# Fitting a minibinder to an MmcQ/YjbR family protein

How can a small helical protein grip a surface where greasy side chains sit among charges? Covering nonpolar groups is usually favorable, but a charge stripped of water needs a new partner. This site on an MmcQ/YjbR family DNA-binding protein from Gammaproteobacteria poses that problem to a 63-residue minibinder.

Target sequence: MEQFKEYLLEKPFSLIDYPFGKEVMVFKVKGKMFATIGTDRLSGHYAINLKCDPDEAAALRDIYHAVSAGYHMNKRHWNTVVIDDSIARSEIERMIDNSFDLVVLTLPKKILKDMDDSNHG

Starting binder: QKEDELAKAFQAAFNAASNIDGKLAVIPELFREIDKEKNKKVKKVLYKQLRKLAKAYKKAQQQ

Folding the sequences together gives this model.
Amino acid sequence: MEQFKEYLLEKPFSLIDYPFGKEVMVFKVKGKMFATIGTDRLSGHYAINLKCDPDEAAALRDIYHAVSAGYHMNKRHWNTVVIDDSIARSEIERMIDNSFDLVVLTLPKKILKDMDDSNHG
Amino acid sequence: QKEDELAKAFQAAFNAASNIDGKLAVIPELFREIDKEKNKKVKKVLYKQLRKLAKAYKKAQQQ
């Protein structure tokens, strides 16, 4: 779990927030949520909510038992990924990258330009 | 069509894996190939192909 928290925080402009108390971490880029970490009450494992292309989401859910429709989220665009060691770390990192990228695409052009200038250094 | 040729290549890569663990290991590579694709229509066809492969994978797991 700590490795994924660190990976999420390493995303450009990533900030962590606790709007629902300390049990749920919400990761935002420029005010927009791109991930959450909480606990799956049924299994006791940590679970990560991530934004996902609807067609990819359907494929992931068919392939990985640990991937399901987003809990308390828009089920068409969000997945819940249970961290039960059944999915390779690199695959979870890829899903995080894609969630971040999808959310960044929803940002106003002015904010995107400011991010690009800052990221170039 | 380009998407049909790519879908056949995905099927071939999946089939070339000799066992269930190998087939599961190929799936992440196929997702990475789709991530490289820019055309949404092509990506949609490829995700549909992956869902067909998922059904084949699950059937192969059950004896």

All structures here are predicted, and the binding outcomes are computed from them rather than measured.

The target's nonpolar Ala59, Leu60 and Ile63 lie among acidic Asp55, Glu56, Asp62 and Glu91 and basic Arg94. The binder faces them with helices 2 and 3. Each round mutates the current lead, the best binder so far.

## Round 1: Asp35 to Ser, Lys44 to Leu

Q: Should Asp35 to Ser and Lys44 to Leu go forward?

A: No; they are predicted to undermine binding severely. On helix 2, Asp35 forms a salt bridge with target Arg94 and a hydrogen bond with target Asn98. On helix 3, Lys44 rests against target Asp55. Removing these complementary charges may explain why the variant has no reliable placement.

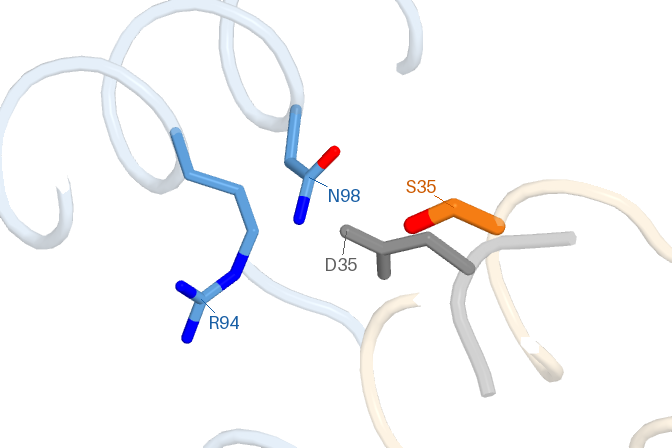
Asp35 to Ser near target Arg94 and Asn98, with the old side chain gray, the new one orange and target residues blue. Each close-up shows one of several predicted models, with close polar atoms joined by dashes; some don't hold up in repeat predictions, and the text doesn't count them.

## Round 2: Leu50 to Glu, Lys58 to Gly

Q: Is binding worse with Leu50 to Glu and Lys58 to Gly?

A: Yes, it is predicted to be far worse, with no dependable bound arrangement. Leu50 on helix 3 grazes target Ala59 and Ile63, probably poor company for a carboxylate. Glycine removes Lys58's hydrogen bond to the target's Asp62 backbone and may loosen the helix.

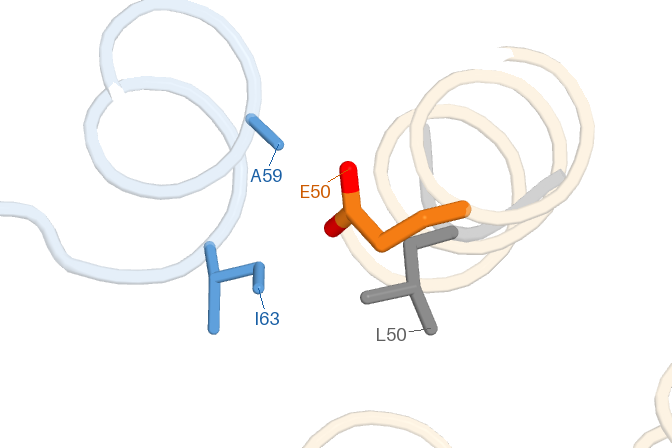
Leu50 to Glu beside target Ala59 and Ile63.

## Round 3: Gln1 to Ser, Phe31 to Leu

Q: Gln1 to Ser with Phe31 to Leu: keep, cut or indifferent?

A: Keep; modelled binding improves, and both mutations enter the current lead. Phe31 on helix 2 spreads across target Glu56, Ala59, Leu60, Ile63 and Arg94, whereas leucine contacts just Leu60 and Arg94. Binder Tyr47 gains a hydrogen bond to target Glu56. Position 1 stays off the target, so an easier fit for the smaller leucine is plausible, though it is not tested alone.

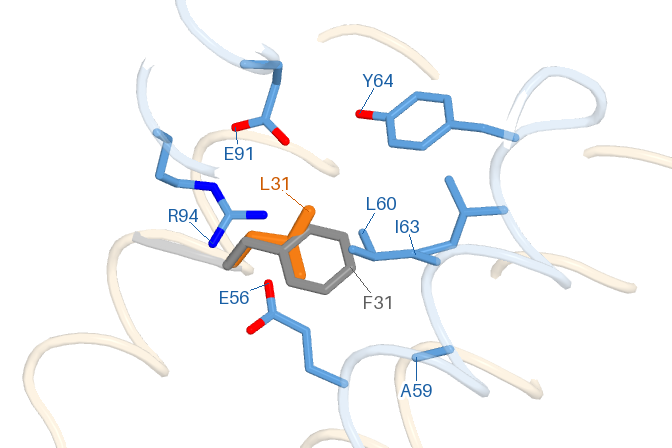
Phe31 to Leu among target residues including Glu56, Leu60, Ile63 and Arg94.

## Round 4: Asp35 to Glu, Lys58 to Met

Q: Do Asp35 to Glu and Lys58 to Met enhance binding?

A: No, predicted binding falls sharply, and the binder's placement becomes uncertain. Glutamate keeps the charge but may be too long to meet target Arg94 and Asn98 well. Methionine cannot reproduce lysine's hydrogen bond to the target's Asp62 backbone.

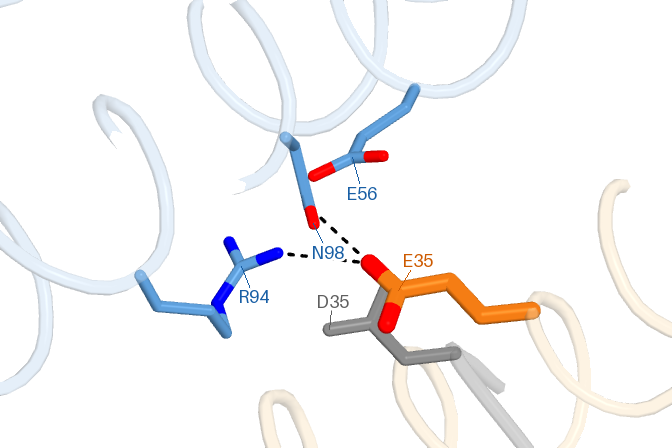
Asp35 to Glu near target Glu56, Arg94 and Asn98.

## Round 5: Ile27 to Met, Tyr47 to Asn

Q: Should Ile27 to Met and Tyr47 to Asn be adopted?

A: No; they are expected to weaken binding. Methionine on helix 2 retains isoleucine's contact with target Ile63. Asn47 gives up tyrosine's contacts with target Asp55 and Glu56 for a hydrogen bond to Asp53. The binder shifts, and lost packing against target Ala59, Leu60 and Glu91 may be the cost.

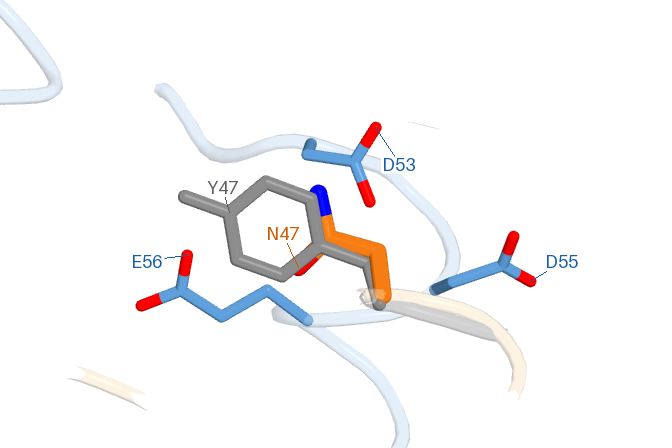
Tyr47 to Asn near target Asp53, Asp55 and Glu56, with the old binder laid onto the new pose.

## Round 6: Asp35 to Tyr, Leu50 to Phe

Q: Do Asp35 to Tyr and Leu50 to Phe make a poorer binder?

A: Yes, a much poorer one in the prediction. Tyr35 lies against target Asp97 and Asn98 and hydrogen-bonds to Asp101, while Phe50 reaches target Ala59 and Ile63. These gains apparently cannot repay the lost salt bridge to target Arg94 and lost packing, including that against target Leu60.

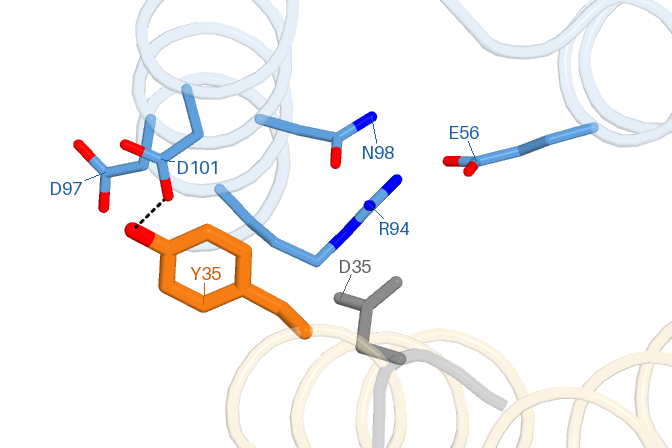
Asp35 to Tyr with target Arg94, Asp97, Asn98 and Asp101.

## Round 7: Leu31 to Lys, Asp35 to Gly, Lys44 to Ile

Q: What is the call on Leu31 to Lys, Asp35 to Gly and Lys44 to Ile?

A: Cut; computed binding worsens greatly, and no trustworthy complex emerges. A charge replaces the leucine covering target Leu60, while the other mutations remove salt bridges to target Arg94 and Asp55. Any of these could be responsible.

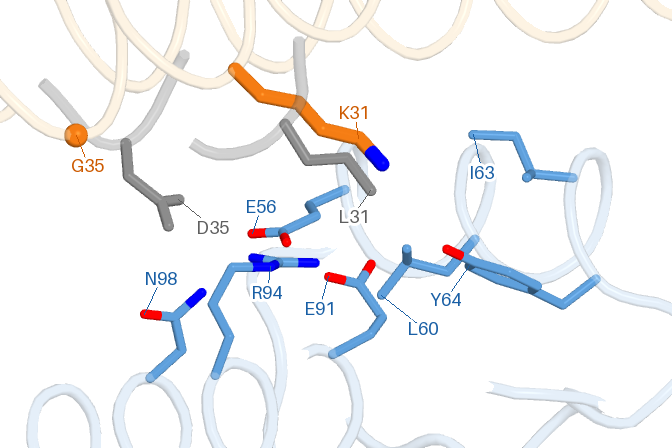
Leu31 to Lys and Asp35 to Gly near target Glu56, Leu60, Arg94 and Asn98.

## Round 8: Asp35 to Ser, Tyr47 to Leu

Q: Is binding enhanced by Asp35 to Ser and Tyr47 to Leu?

A: No, it is predicted to drop steeply, leaving the binding geometry unresolved. Serine cannot form a salt bridge with target Arg94, and leucine lacks the hydroxyl for hydrogen bonding to target Glu56. Repeated losses with different partner mutations cast suspicion on replacing Asp35.

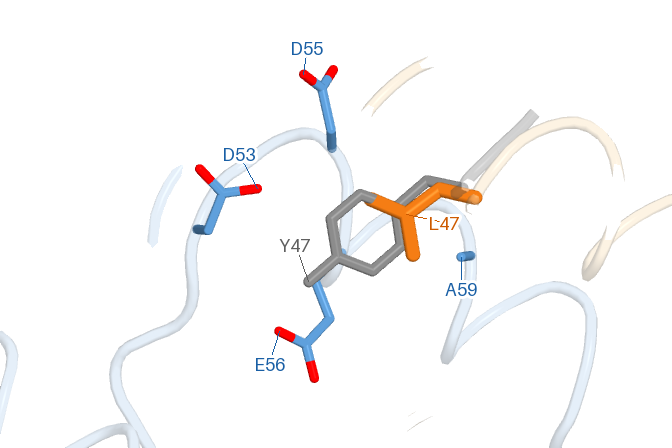
Tyr47 to Leu beside target Asp53, Asp55, Glu56 and Ala59.

## Round 9: Tyr47 to Leu, Lys55 to Arg, Lys59 to Arg

Q: Should Tyr47 to Leu, Lys55 to Arg and Lys59 to Arg advance?

A: No; modelled binding suffers badly. Leu47 still touches target Asp55 and Glu56 but loses the hydrogen bond, and binder Pro28 leaves target Glu91. On helix 3, Arg55 gains a salt bridge to target Asp62, while Arg59 stays clear. The contacts do not readily explain so large a loss.

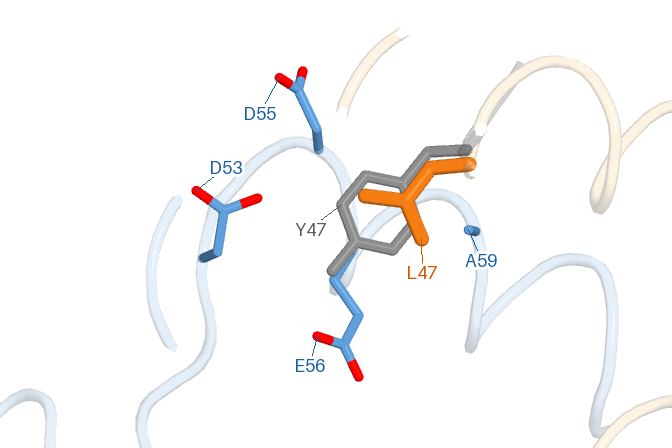
Tyr47 to Leu with target Asp53, Asp55, Glu56 and Ala59.

## Round 10: Pro28 to Gln, Lys58 to Arg

Q: Is Pro28 to Gln with Lys58 to Arg worse than the current lead?

A: No, it is predicted to bind better and becomes the current lead. Gln28 trades proline's contact with target Glu91 for a hydrogen bond to target Tyr64, and may suit helix 2 better. Arg58 forms a salt bridge with target Asp62, where lysine bonded to the backbone. Binder Leu31 and Leu50 now reach target Glu56, although Tyr47 loses its hydrogen bond there and binder Arg51 loses its bridge to Asp62. Either mutation could drive the gain.

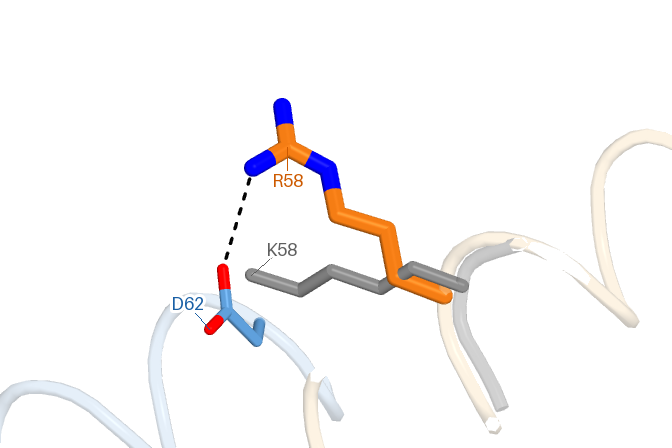
Lys58 to Arg at target Asp62, with the old binder laid onto the new pose.

## Round 11: Gly22 to Ala, Arg58 to Lys

Q: Keep, cut or indifferent for Gly22 to Ala and Arg58 to Lys?

A: Indifferent; predicted binding is about level, so the current lead stands. Position 22 on helix 2 does not engage the target. Lysine now makes the same salt bridge to target Asp62 as arginine, suggesting that either positive side chain serves.

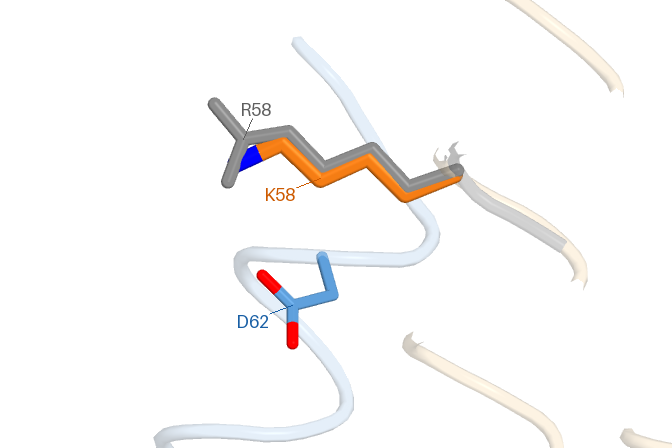
Arg58 to Lys beside target Asp62.

## Round 12: Tyr57 to His, Gln61 to Glu

Q: Do Tyr57 to His and Gln61 to Glu strengthen binding?

A: No, they reduce modelled binding. Late in helix 3, Tyr57 presses against target Ile63, which the smaller histidine only brushes. Glu61 loses glutamine's glancing contact with target Asp62 and Ile63, perhaps because the acids repel.

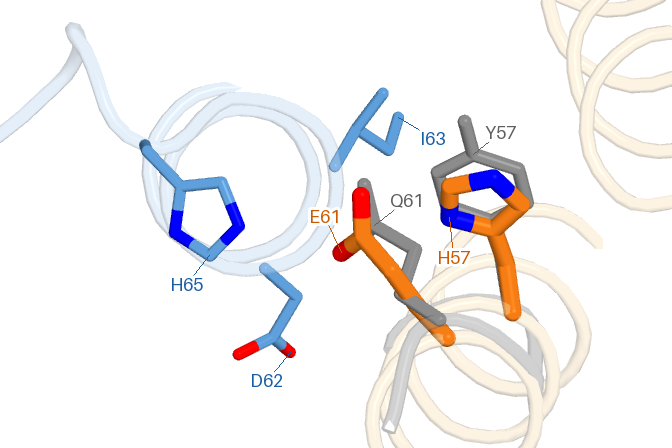
Tyr57 to His and Gln61 to Glu near target Asp62, Ile63 and His65.

## Round 13: Asp35 to Asn, Tyr57 to Arg

Q: Should Asp35 to Asn and Tyr57 to Arg be carried forward?

A: No; binding is expected to be far weaker. Asn35 hydrogen-bonds to target Glu56, Arg94 and Asn98, relieving the like-charge pairing with Glu56 but sacrificing the salt bridge. Arg57 only skims target Ile63, and binder Arg51 switches its bridge from target Asp55 to Asp62. The lost charge and lost aromatic packing may both matter.

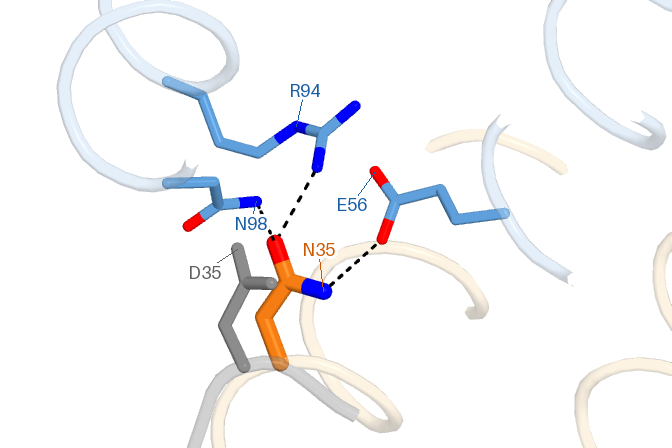
Asp35 to Asn among target Glu56, Arg94 and Asn98.

## Round 14: Ala12 to Lys, Ile20 to Leu, Gln61 to Arg

Q: Does binding worsen with Ala12 to Lys, Ile20 to Leu and Gln61 to Arg?

A: No, predicted binding improves, and all three join the current lead. Where glutamine made only faint contact, Arg61 hydrogen-bonds to the backbone of target Asp62 and Ile63. Its reach and positive charge plausibly suit this acidic edge. Positions 12 and 20, on helices 1 and 2, remain off the target, though indirect contributions are possible.

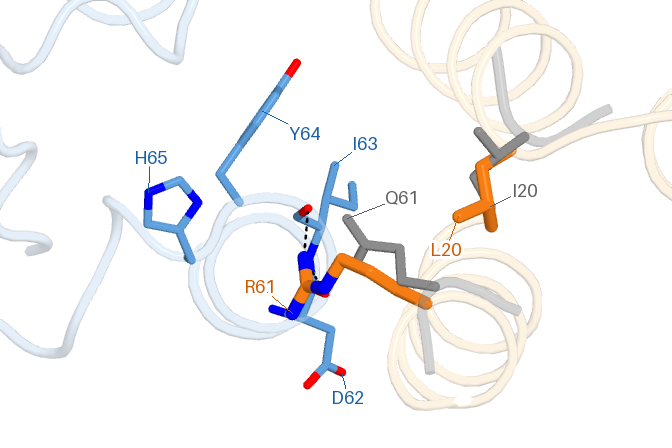
Gln61 to Arg and Ile20 to Leu, shown with target Asp62, Ile63, Tyr64 and His65.

## Round 15: Arg51 to Tyr, Arg61 to Pro

Q: What is the verdict on Arg51 to Tyr and Arg61 to Pro?

A: Cut; computed binding worsens. Arg51 on helix 3 bridges to target Asp55 and lies across target Ala58 and Ala59, whereas tyrosine finds no lasting contact. Proline forfeits Arg61's hydrogen bonds and may distort the helix end. A new bridge from binder Lys55 to target Asp62 apparently cannot compensate.

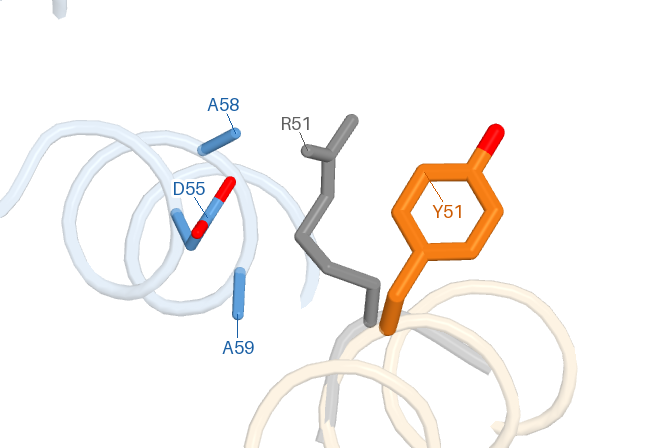
Arg51 to Tyr near target Asp55, Ala58 and Ala59.

## Round 16: Leu24 to Lys, Lys44 to Asp, Leu50 to Met

Q: Do Leu24 to Lys, Lys44 to Asp and Leu50 to Met enhance binding?

A: No, they greatly reduce predicted binding. Met50 preserves contact with target Glu56 and Ala59, and position 44 is disengaged before and after. Position 24 on helix 2 moves from target Tyr64 to Ile63, while binder Leu31 and Ala54 lose target Leu60 and Ile63, respectively. Lysine may disturb the nonpolar patch, and the acidic surface may repel aspartate.

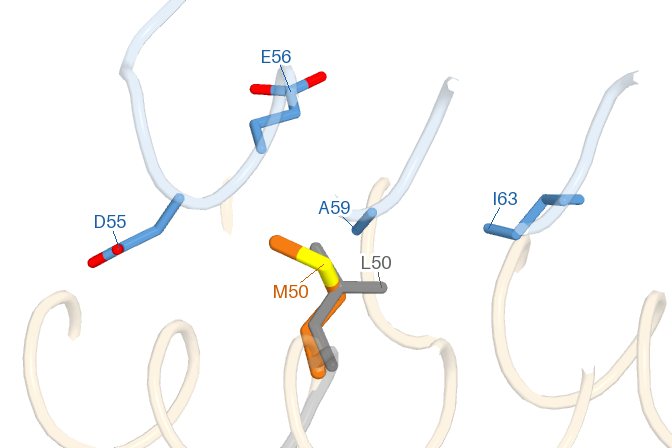
Leu50 to Met with target Asp55, Glu56, Ala59 and Ile63.

## Round 17: Ala54 to Phe, Tyr57 to Phe

Q: Should Ala54 to Phe and Tyr57 to Phe join the design?

A: No; modelled binding deteriorates sharply, with no convincing docked position. Ala54 on helix 3 sits against target Ala59 and Ile63, probably leaving too little room for a ring. Removing Tyr57's hydroxyl looks milder, but the effects are not separated.

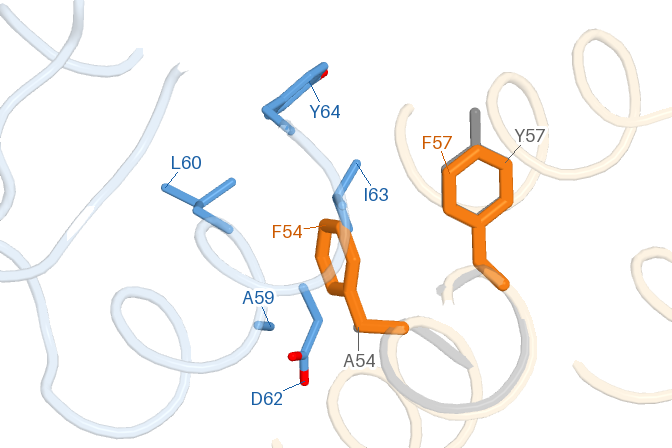
Ala54 to Phe and Tyr57 to Phe near target Ala59, Leu60 and Ile63, with the variant laid onto the earlier design's pose.

## Round 18: Tyr47 to Leu, Lys59 to Arg

Q: Is Tyr47 to Leu with Lys59 to Arg a weaker binder?

A: No, it is predicted to be roughly equivalent, and the current lead stays. Leucine matches tyrosine's contacts with target Asp53, Asp55 and Glu56, and binder position 59 remains uninvolved. This hints that Lys55 to Arg hurt in round 9, although Tyr47 then also had a hydrogen bond to lose.

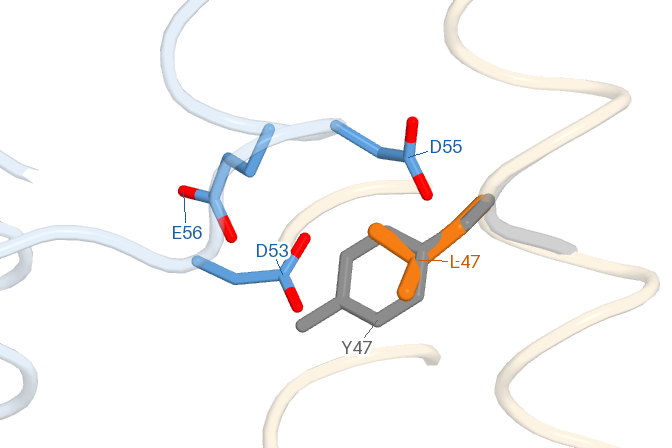
Tyr47 to Leu against target Asp53, Asp55 and Glu56.

## Round 19: Ser18 to Thr, Tyr47 to Lys, Arg58 to Lys

Q: Ser18 to Thr, Tyr47 to Lys and Arg58 to Lys: keep, cut or indifferent?

A: Indifferent; computed binding is essentially flat, and none is adopted. Loop position 18 stays off the target, and Lys58 retains the bridge to target Asp62. Lys47 gains a salt bridge to target Asp53 but loses contact with Glu56, possibly an even trade.

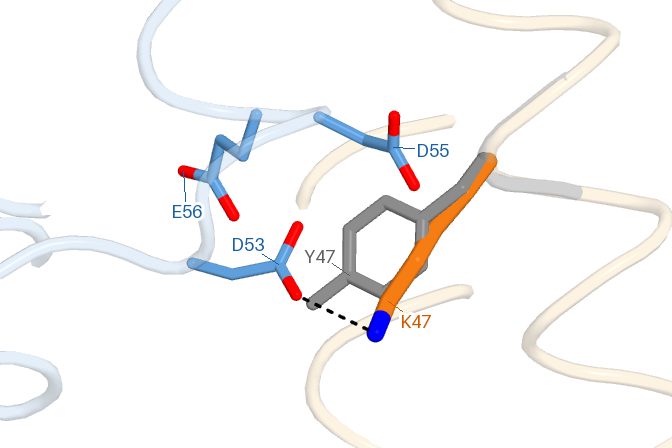
Tyr47 to Lys beside target Asp53, Asp55 and Glu56.

## What this target wants from a binder

The best design combines the mutations of rounds 3, 10 and 14 and is predicted to bind far better than the start.

Final binder: SKEDELAKAFQKAFNAASNLDGKLAVIQELLREIDKEKNKKVKKVLYKQLRKLAKAYRKARQQ

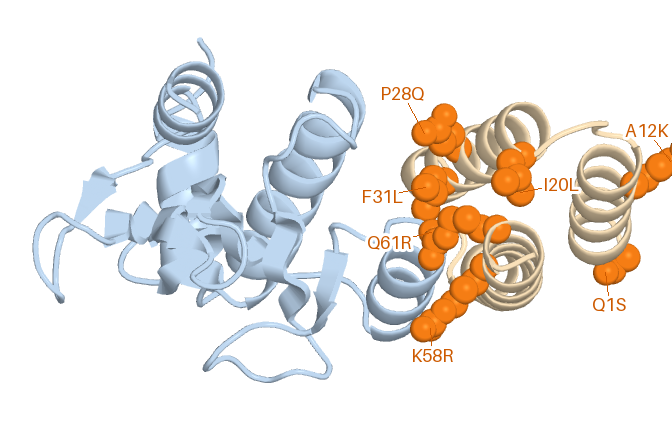
The final complex, with the target pale blue, the binder pale orange and side chains that differ from the start as orange spheres.

On binder helix 2, the predictions favor aspartate at 35, facing target Arg94 and Asn98. Every replacement accompanies a large predicted loss, though none is tested alone. They also favor Leu24, Ile27 and Leu31 covering target Tyr64, Ile63 and Leu60, with Gln28 hydrogen-bonding to Tyr64.

On helix 3, they favor Leu50, a small Ala54 and an aromatic Tyr57 over target Ala59 and Ile63. Positive side chains surround these: Arg51 for target Asp55, arginine or lysine at 58 for target Asp62, and Arg61 for the nearby target backbone. In the final setting, binder position 47 accepts tyrosine, leucine or lysine.

The predictions argue against charges at binder positions 24, 31 and 50, bulk at 54, and glycine or proline in helix 3, although each appears only alongside other mutations. Added contacts do not ensure better predicted binding, particularly when existing salt bridges or nonpolar packing are lost in exchange.